The target is the RRM domain of human histone-lysine N-methyltransferase SETD1B.

Target sequence: DEFYVGPVPPKQVTFAKLNDNIRENFLRDMCKKYGEVEEVEILYNPKTKKHLGIAKVVFATVRGAKDAVQHLHSTSVMGNIIHVELDTK

Starting antibody Fv, numbered sequentially along each chain: VH: EVKLEESGGGLVQAGGSMKLSCVASGFTFSDYTMNWVRQSPEKGLEWVAEIHSEEFDYATHYAESVKGRFSISRDDSRSTVYLQMNNLRAEDTGIYYCTRFEPRRLSGMDYWGQGTSVTVSS VL: DIVLTQSPASLAVSPGQRATISCRPSESDSSSIYGLLNWFQQKPGQPPKLLIYAASNLQSGVPARFTGSGSGTDFSLNIHPMEEDDIAMYFCQQAAFVPYTFGGGTKLEIK

This is the structural model for those sequences.
Amino acid sequence: DEFYVGPVPPKQVTFAKLNDNIRENFLRDMCKKYGEVEEVEILYNPKTKKHLGIAKVVFATVRGAKDAVQHLHSTSVMGNIIHVELDTK
Amino acid sequence: EVKLEESGGGLVQAGGSMKLSCVASGFTFSDYTMNWVRQSPEKGLEWVAEIHSEEFDYATHYAESVKGRFSISRDDSRSTVYLQMNNLRAEDTGIYYCTRFEPRRLSGMDYWGQGTSVTVSS
Amino acid sequence: DIVLTQSPASLAVSPGQRATISCRPSESDSSSIYGLLNWFQQKPGQPPKLLIYAASNLQSGVPARFTGSGSGTDFSLNIHPMEEDDIAMYFCQQAAFVPYTFGGGTKLEIK
């Protein structure tokens, strides 16, 4: 997989089942171990403003995104077992 | 009133096995992640294991020092968490505390039991 | 693993004065444990008791003379005014990432 040749692979990962006290700076700091982070977006219910436990993180590199998924998926963070996967787009 | 009561400790020879229990009351046990934490003079407070609620499929995690030797389990109908300890070593000696994990307020390990003493002799 | 370094290891404080205990996480130049640094009090023969959670929030039933502060690189527990009942061991803990880790403790005594 290190030698992927083809369309640019996704550099965005989706987090789910996050503790709803997790904010953008926590995600950025957690993810920066795996590569430079370009964007962090936490999804909130637009009506109630509640944290949905879902976030998107864009890495500068495909390797950073893949490393984040490999190391963080199914780990215990702030009391939750989080889900982390590469976005297809 | 939240209460946690550990039992099952005692003296055991190295290489032996022991099972600890912790009975909980005063809260909805099945909603909480449960933990074991041990304390010794040499290593201070040391997290041992966690077991998550049904929401997270009862997922478990272990400190590296006990992985493969200890097994955490729970019985929600009895509001009880267990720690099965196998192939015990002298460094496993300590007081073992049961504690719940409260993630919603970020308070973490907000209530602890009184502890049960485990002594592993060579 | 996040290592928490507490200082001092031992501290004697006169009644009515201020006690300050420090906790420095090994990965503190990031805020990865931001908001999940907790403080515990432990008296002889008793389990740890939560005092402060998420760096600065007072646990229910804990006297207001306990305050927590800090972020990232340095966290502190402040006790003012010091009372005889406060003689105990104090531990910090990070609760953000498994494995959860504790500081080595600070013994607080009356001078």

All structures and changes in binding here are computed rather than measured.

Does heavy Phe101→Ile + light Ala96→Asp strengthen binding? Phe101 rests against target Gly79, and Ala96 forms a backbone-to-backbone hydrogen bond with target Met78.

Result: No, predicted binding gets much weaker, and no reliable pose emerges. Losing a flat ring or placing a charge beside methionine could each be responsible.

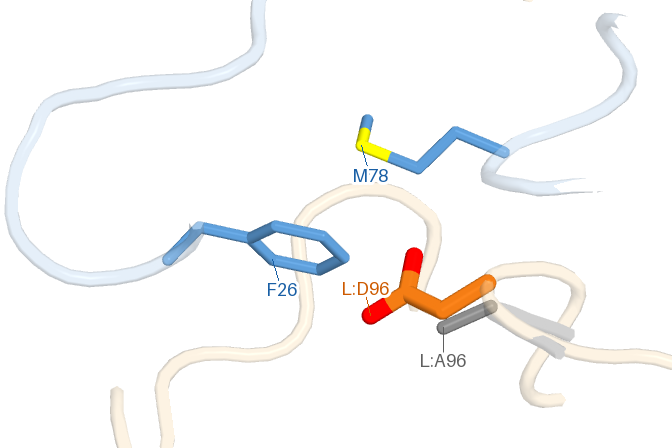
Light Ala96→Asp near target Phe26 and Met78, with the old side chain gray, the new one orange and the target's residues blue. Throughout, dashed lines are the polar contacts of just the one model drawn; the text counts only contacts that most of the models share.

Is heavy Phe56→Leu + light Val98→Ser harmful or helpful? Phe56 lies against target Lys17, Asn80 and Ile81, and Val98 against target Ser76.

Result: Very harmful, the prediction suggests. The mutant's placement is uncertain, but both substitutions shrink nonpolar surfaces that probably help seat the antibody.

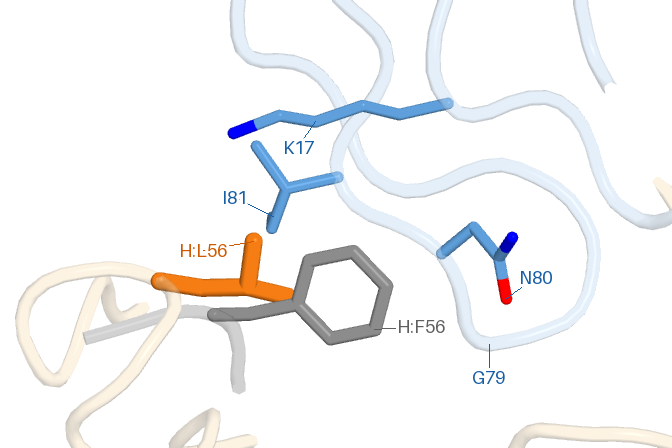
Heavy Phe56→Leu near target Lys17, Gly79, Asn80 and Ile81.

Is light Glu27→Leu + light Tyr34→Asn + light Phe97→Met likely to be harmful? Glu27 has no lasting contact, Tyr34 grazes target Asn25 and Phe26, and Phe97 nestles against target Phe26, Met30 and Val77.

Result: Yes, it is predicted to be very harmful, with no dependable pose. Flexible methionine may fill that hydrophobic patch less well than a ring, though the other substitutions could contribute.

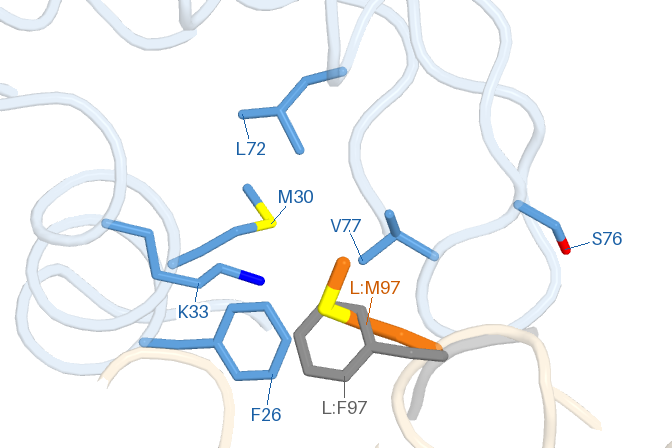
Light Phe97→Met near target Phe26, Met30, Lys33, Leu72, Ser76 and Val77.

Does light Ser31→Asp + light Ser32→Glu strengthen binding? Ser31 makes no consistent contact, while Ser32 brushes target Phe26 and Asp29.

Result: No, modelled binding gets much weaker. Asp31 skims target Asp29, Glu32 loses contact, and heavy His52 shifts its hydrogen bond from target Ser76 to the Gly79 backbone. The added acids plausibly repel target Asp29.

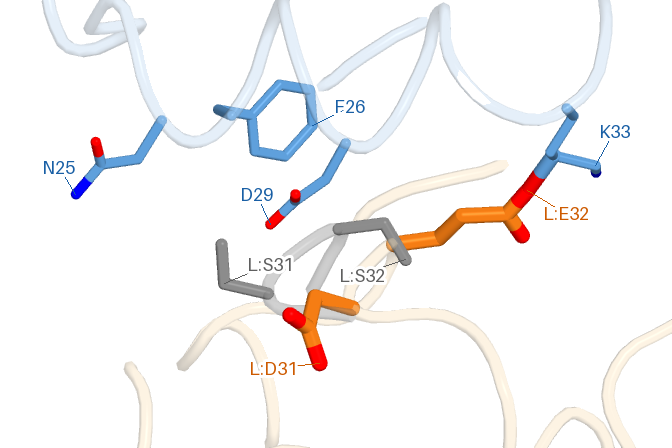
Light Ser31→Asp + light Ser32→Glu near target Asn25, Phe26, Asp29 and Lys33.

Is heavy Glu50→Asp + light Ser28→Gly + light Gly35→Tyr harmful or helpful? Only Glu50 engages the target, through a hydrogen bond to Ser76.

Result: Helpful, by prediction, and this mutant becomes the parent. None of the new residues holds a steady contact. The hydrogen bonds from heavy positions 50 and 52 to target Ser76 disappear, as does heavy Leu106's packing on target Met78. The contacts leave the gain unexplained.

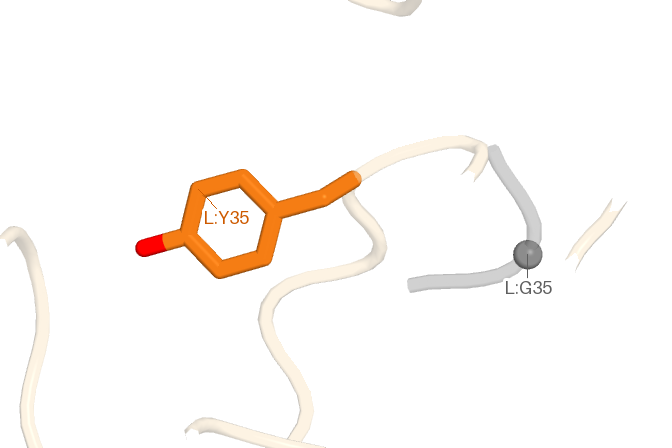
Light Gly35→Tyr, with the old binder laid onto the new pose and no target residue close enough to draw.

Is heavy Pro103→Gly + light Ala96→Thr likely to be harmful? Pro103 touches target Gly79 and hydrogen-bonds through its backbone to target Asn19. Ala96 pairs with the backbone of target Met78.

Result: No, it is predicted to be beneficial, and both substitutions are carried forward. The backbone bonds survive, Gly103 no longer touches Gly79, and Thr96 and light Ile33 now pack against target Phe26. Extra nonpolar contact or a more flexible heavy loop may explain the gain.

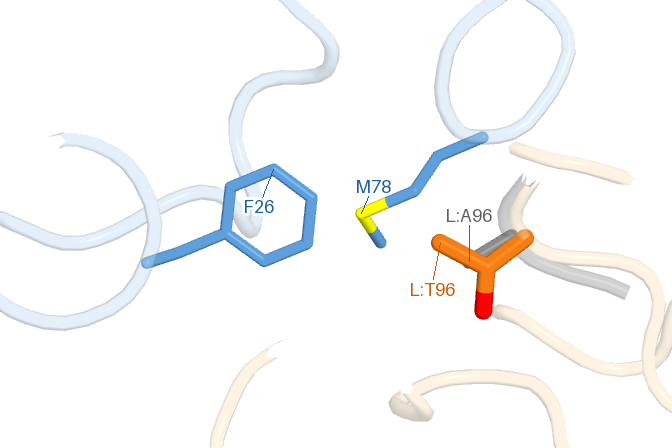
Light Ala96→Thr near target Phe26 and Met78.

Does light Thr96→Ala + light Phe97→Tyr strengthen binding? Thr96 touches target Phe26 and bonds to the Met78 backbone, while Phe97 covers target Met30 and Val77.

Result: No, computed binding stays about the same, so the parent stays. Ala96 keeps the backbone bond, but it and light Ile33 lose Phe26. Tyr97 covers Phe26, Met30 and Val77, light Ser32 meets target Phe26 and Asp29, and light Tyr35 bonds to the target Arg23 backbone. Gains and losses may cancel.

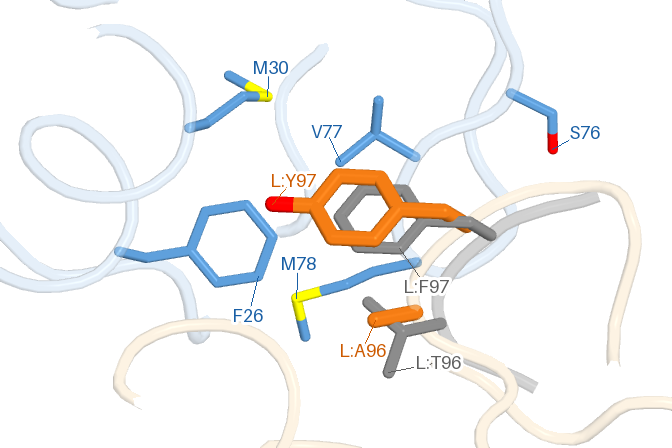
Light Thr96→Ala + light Phe97→Tyr near target Phe26, Met30, Ser76, Val77 and Met78.

Is heavy Phe101→Tyr + heavy Met109→Leu harmful or helpful? Phe101 lies over target Met78 and Gly79, and Met109 has no regular target contact.

Result: Helpful, according to the prediction, and this becomes the parent. Tyr101 covers the same residues, and Leu109 stays off the target. A ring probably suits the surface that glycine leaves open, but the contacts do not show why the mutant improves.

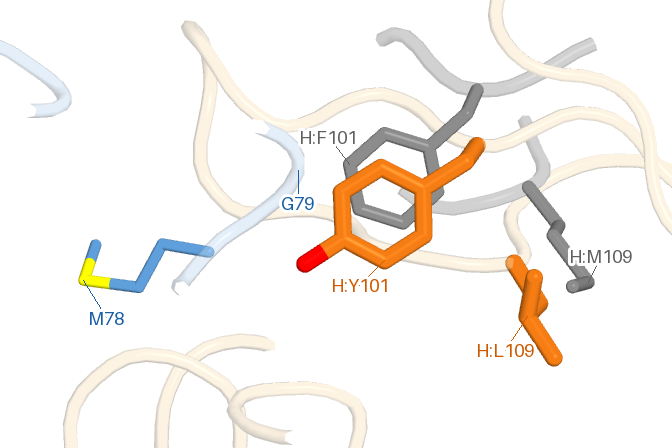
Heavy Phe101→Tyr + heavy Met109→Leu, with target Met78 and Gly79.

Is heavy Phe29→Thr + heavy Tyr101→Arg + heavy Leu106→Ile likely to be harmful? Phe29 stays clear of the target, Tyr101 covers target Met78 and Gly79, and Leu106 leans on target Asn21.

Result: Yes, severe harm is predicted, and the pose is unreliable. Arginine may suit this uncharged surface poorly, and removing Phe29 could unsettle the antibody's own loop.

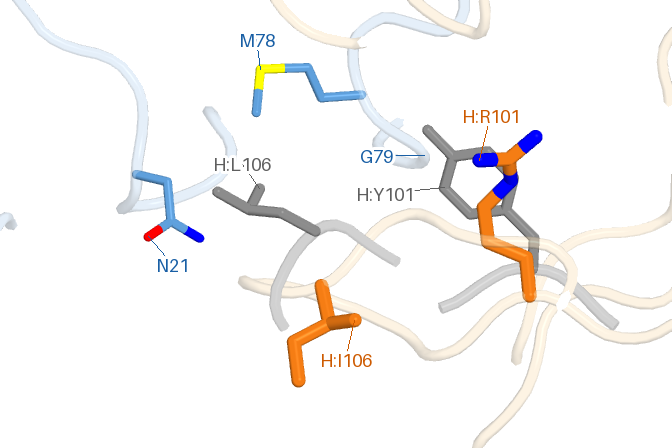
Heavy Tyr101→Arg + heavy Leu106→Ile, laid onto the parent's pose, near target Asn21, Met78 and Gly79.

Does heavy Tyr101→Val + light Ser32→His + light Leu36→Tyr strengthen binding? Tyr101 and Leu36 both contact target Met78, with Tyr101 also on Gly79. Ser32 now packs against target Phe26 and Asp29, hydrogen-bonding to Asp29 through both side chain and backbone.

Result: No, expected binding gets far weaker, without a trustworthy pose. Valine may leave a gap, while the larger light-chain residues may crowd the interface.

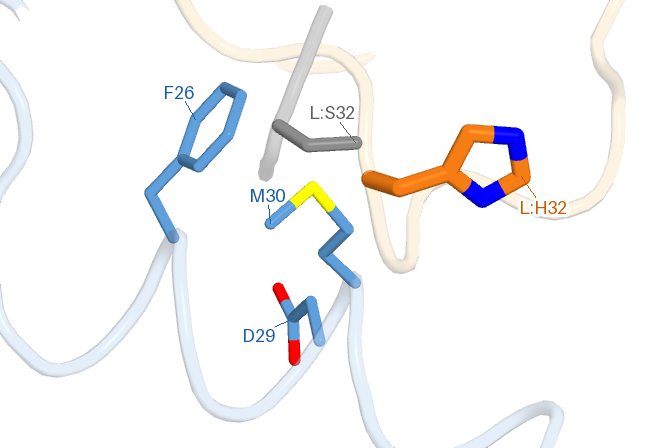
Light Ser32→His near target Phe26, Asp29 and Met30.

Is light Phe97→Leu + light Val98→Ser harmful or helpful? Phe97 spans target Phe26, Met30 and Val77, and Val98 sits against target Ser76.

Result: Very harmful, as modelled. Leu97 reaches only Val77, Ser98 hardly meets Ser76, and heavy His52 loses the parent's hydrogen bond to the target Gly79 backbone. The smaller side chains seem unable to cover this surface.

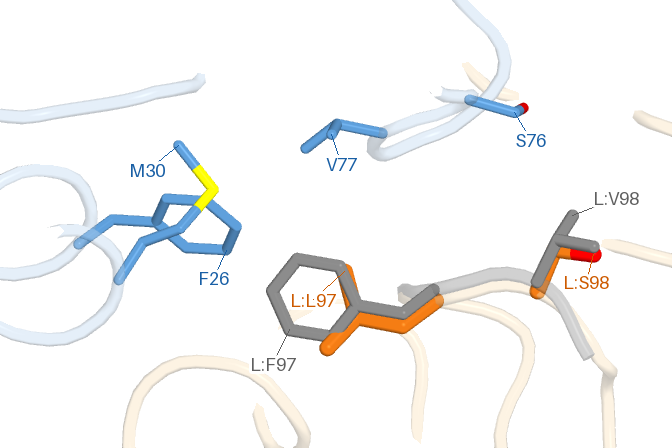
Light Phe97→Leu + light Val98→Ser near target Phe26, Met30, Ser76 and Val77.

Is heavy Phe56→Gly + heavy Tyr101→Gln likely to be harmful? Phe56 contacts target Lys17, Asn80 and Ile81, while Tyr101 contacts target Met78 and Gly79.

Result: Yes, the predicted harm is large. Gly56 only grazes Ile81, Gln101 makes no lasting contact, and heavy Arg104 loses its backbone hydrogen bond to target Asn21. Removing both rings probably strips away much of the heavy chain's packing.

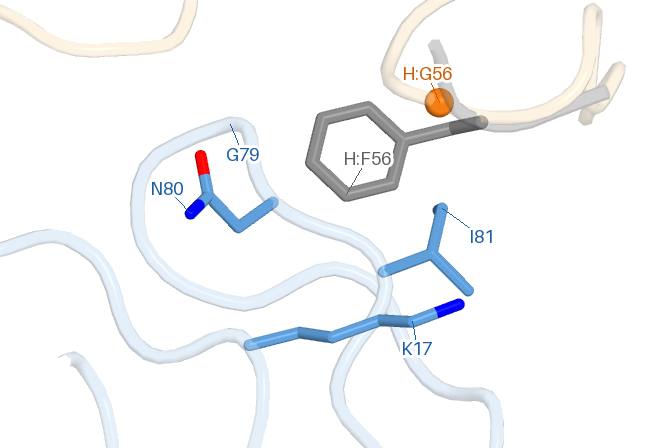
Heavy Phe56→Gly near target Lys17, Gly79, Asn80 and Ile81.

Does heavy Tyr101→Phe + heavy Gly103→Pro + light Ser30→Ala strengthen binding? Tyr101 covers target Met78 and Gly79, the Gly103 backbone bonds to target Asn19, and Ser30 brushes target Asp29.

Result: No, predicted binding gets weaker. The restored heavy residues keep those contacts, and Ala30 skims target Asp29 and Lys32, but heavy His52 loses its bond to Gly79. This hints that Tyr101 or Gly103 helps position the antibody, though Ala30 could also matter.

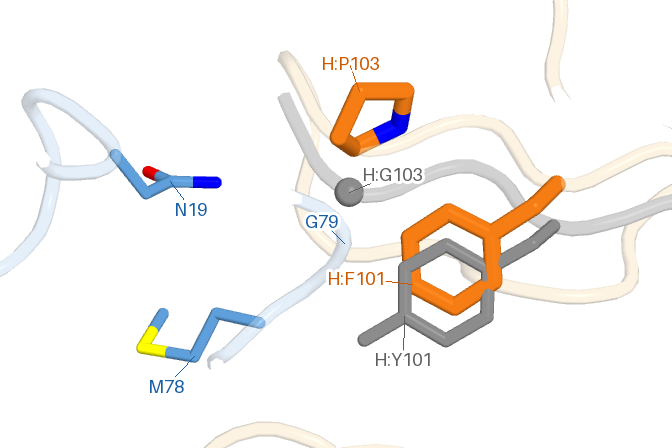
Heavy Tyr101→Phe + heavy Gly103→Pro near target Asn19, Met78 and Gly79.

Is heavy Tyr101→Met + light Phe97→Leu harmful or helpful? Tyr101 rests on target Met78 and Gly79, and Phe97 on target Phe26, Met30 and Val77.

Result: Very harmful in the prediction, with no clear pose. Both replacements are hydrophobic, which suggests that ring shape matters at one or both sites.

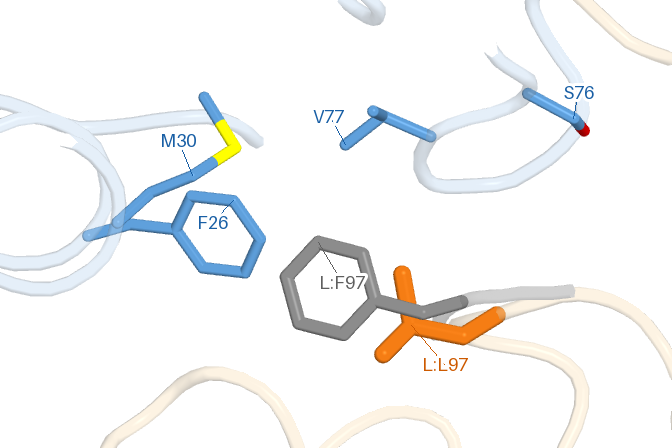
Light Phe97→Leu near target Phe26, Met30, Ser76 and Val77.

Is light Ser31→Asn + light Ser32→Lys + light Phe97→Tyr likely to be harmful? Ser31 grazes target Asn25 and Asp29, Ser32 touches target Phe26 and hydrogen-bonds to Asp29, and Phe97 covers target Phe26, Met30 and Val77.

Result: Yes, it is predicted to be harmful. Asn31 packs against Asp29 and Tyr97 keeps the ring's contacts, but Lys32 loses contact and heavy His52's bond to Gly79 disappears. Despite its complementary charge, lysine may be too long to replace serine here.

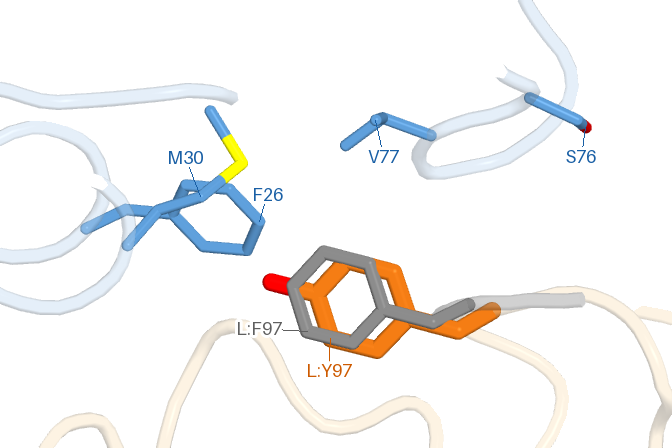
Light Phe97→Tyr near target Phe26, Met30, Ser76 and Val77.

The best design carries heavy Glu50→Asp + Pro103→Gly + Phe101→Tyr + Met109→Leu and light Ser28→Gly + Gly35→Tyr + Ala96→Thr. It is predicted to bind far better than the start, with a confidently modelled interface.

Final sequence: VH: EVKLEESGGGLVQAGGSMKLSCVASGFTFSDYTMNWVRQSPEKGLEWVADIHSEEFDYATHYAESVKGRFSISRDDSRSTVYLQMNNLRAEDTGIYYCTRYEGRRLSGLDYWGQGTSVTVSS VL: DIVLTQSPASLAVSPGQRATISCRPSEGDSSSIYYLLNWFQQKPGQPPKLLIYAASNLQSGVPARFTGSGSGTDFSLNIHPMEEDDIAMYFCQQATFVPYTFGGGTKLEIK

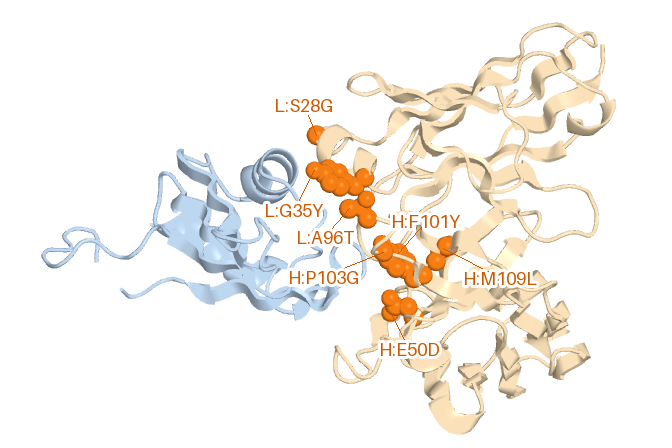
The final complex, target pale blue and binder pale orange, with side chains that differ from the start as orange spheres.

The predictions favor aromatic rings at three sites: heavy Tyr101 over target Met78 and Gly79, heavy Phe56 against target Lys17, Asn80 and Ile81, and light Phe97, or possibly tyrosine, on target Phe26, Met30 and Val77. Every mutant lacking one of these rings fares far worse, although each also carries other substitutions.

Around the rings, the favored design packs light Thr96 on target Phe26, light Leu36 on Met78 and light Val98 on Ser76. Light Tyr35 ends up touching target Phe26 and Met78 and hydrogen-bonding to Asn25 and the Arg23 backbone. The backbones of heavy Gly103, heavy Arg104 and light Thr96 bond to target Asn19, Asn21 and Met78 respectively, while heavy His52 bonds to the target Gly79 backbone.

Facing target Asp29, the predictions favor a small hydrogen-bonding serine at light 32. They argue against bulky side chains there, against replacing the three rings with nonaromatic residues, and against more acids in this light-chain loop, where light Asp29 already lies near target Asp29.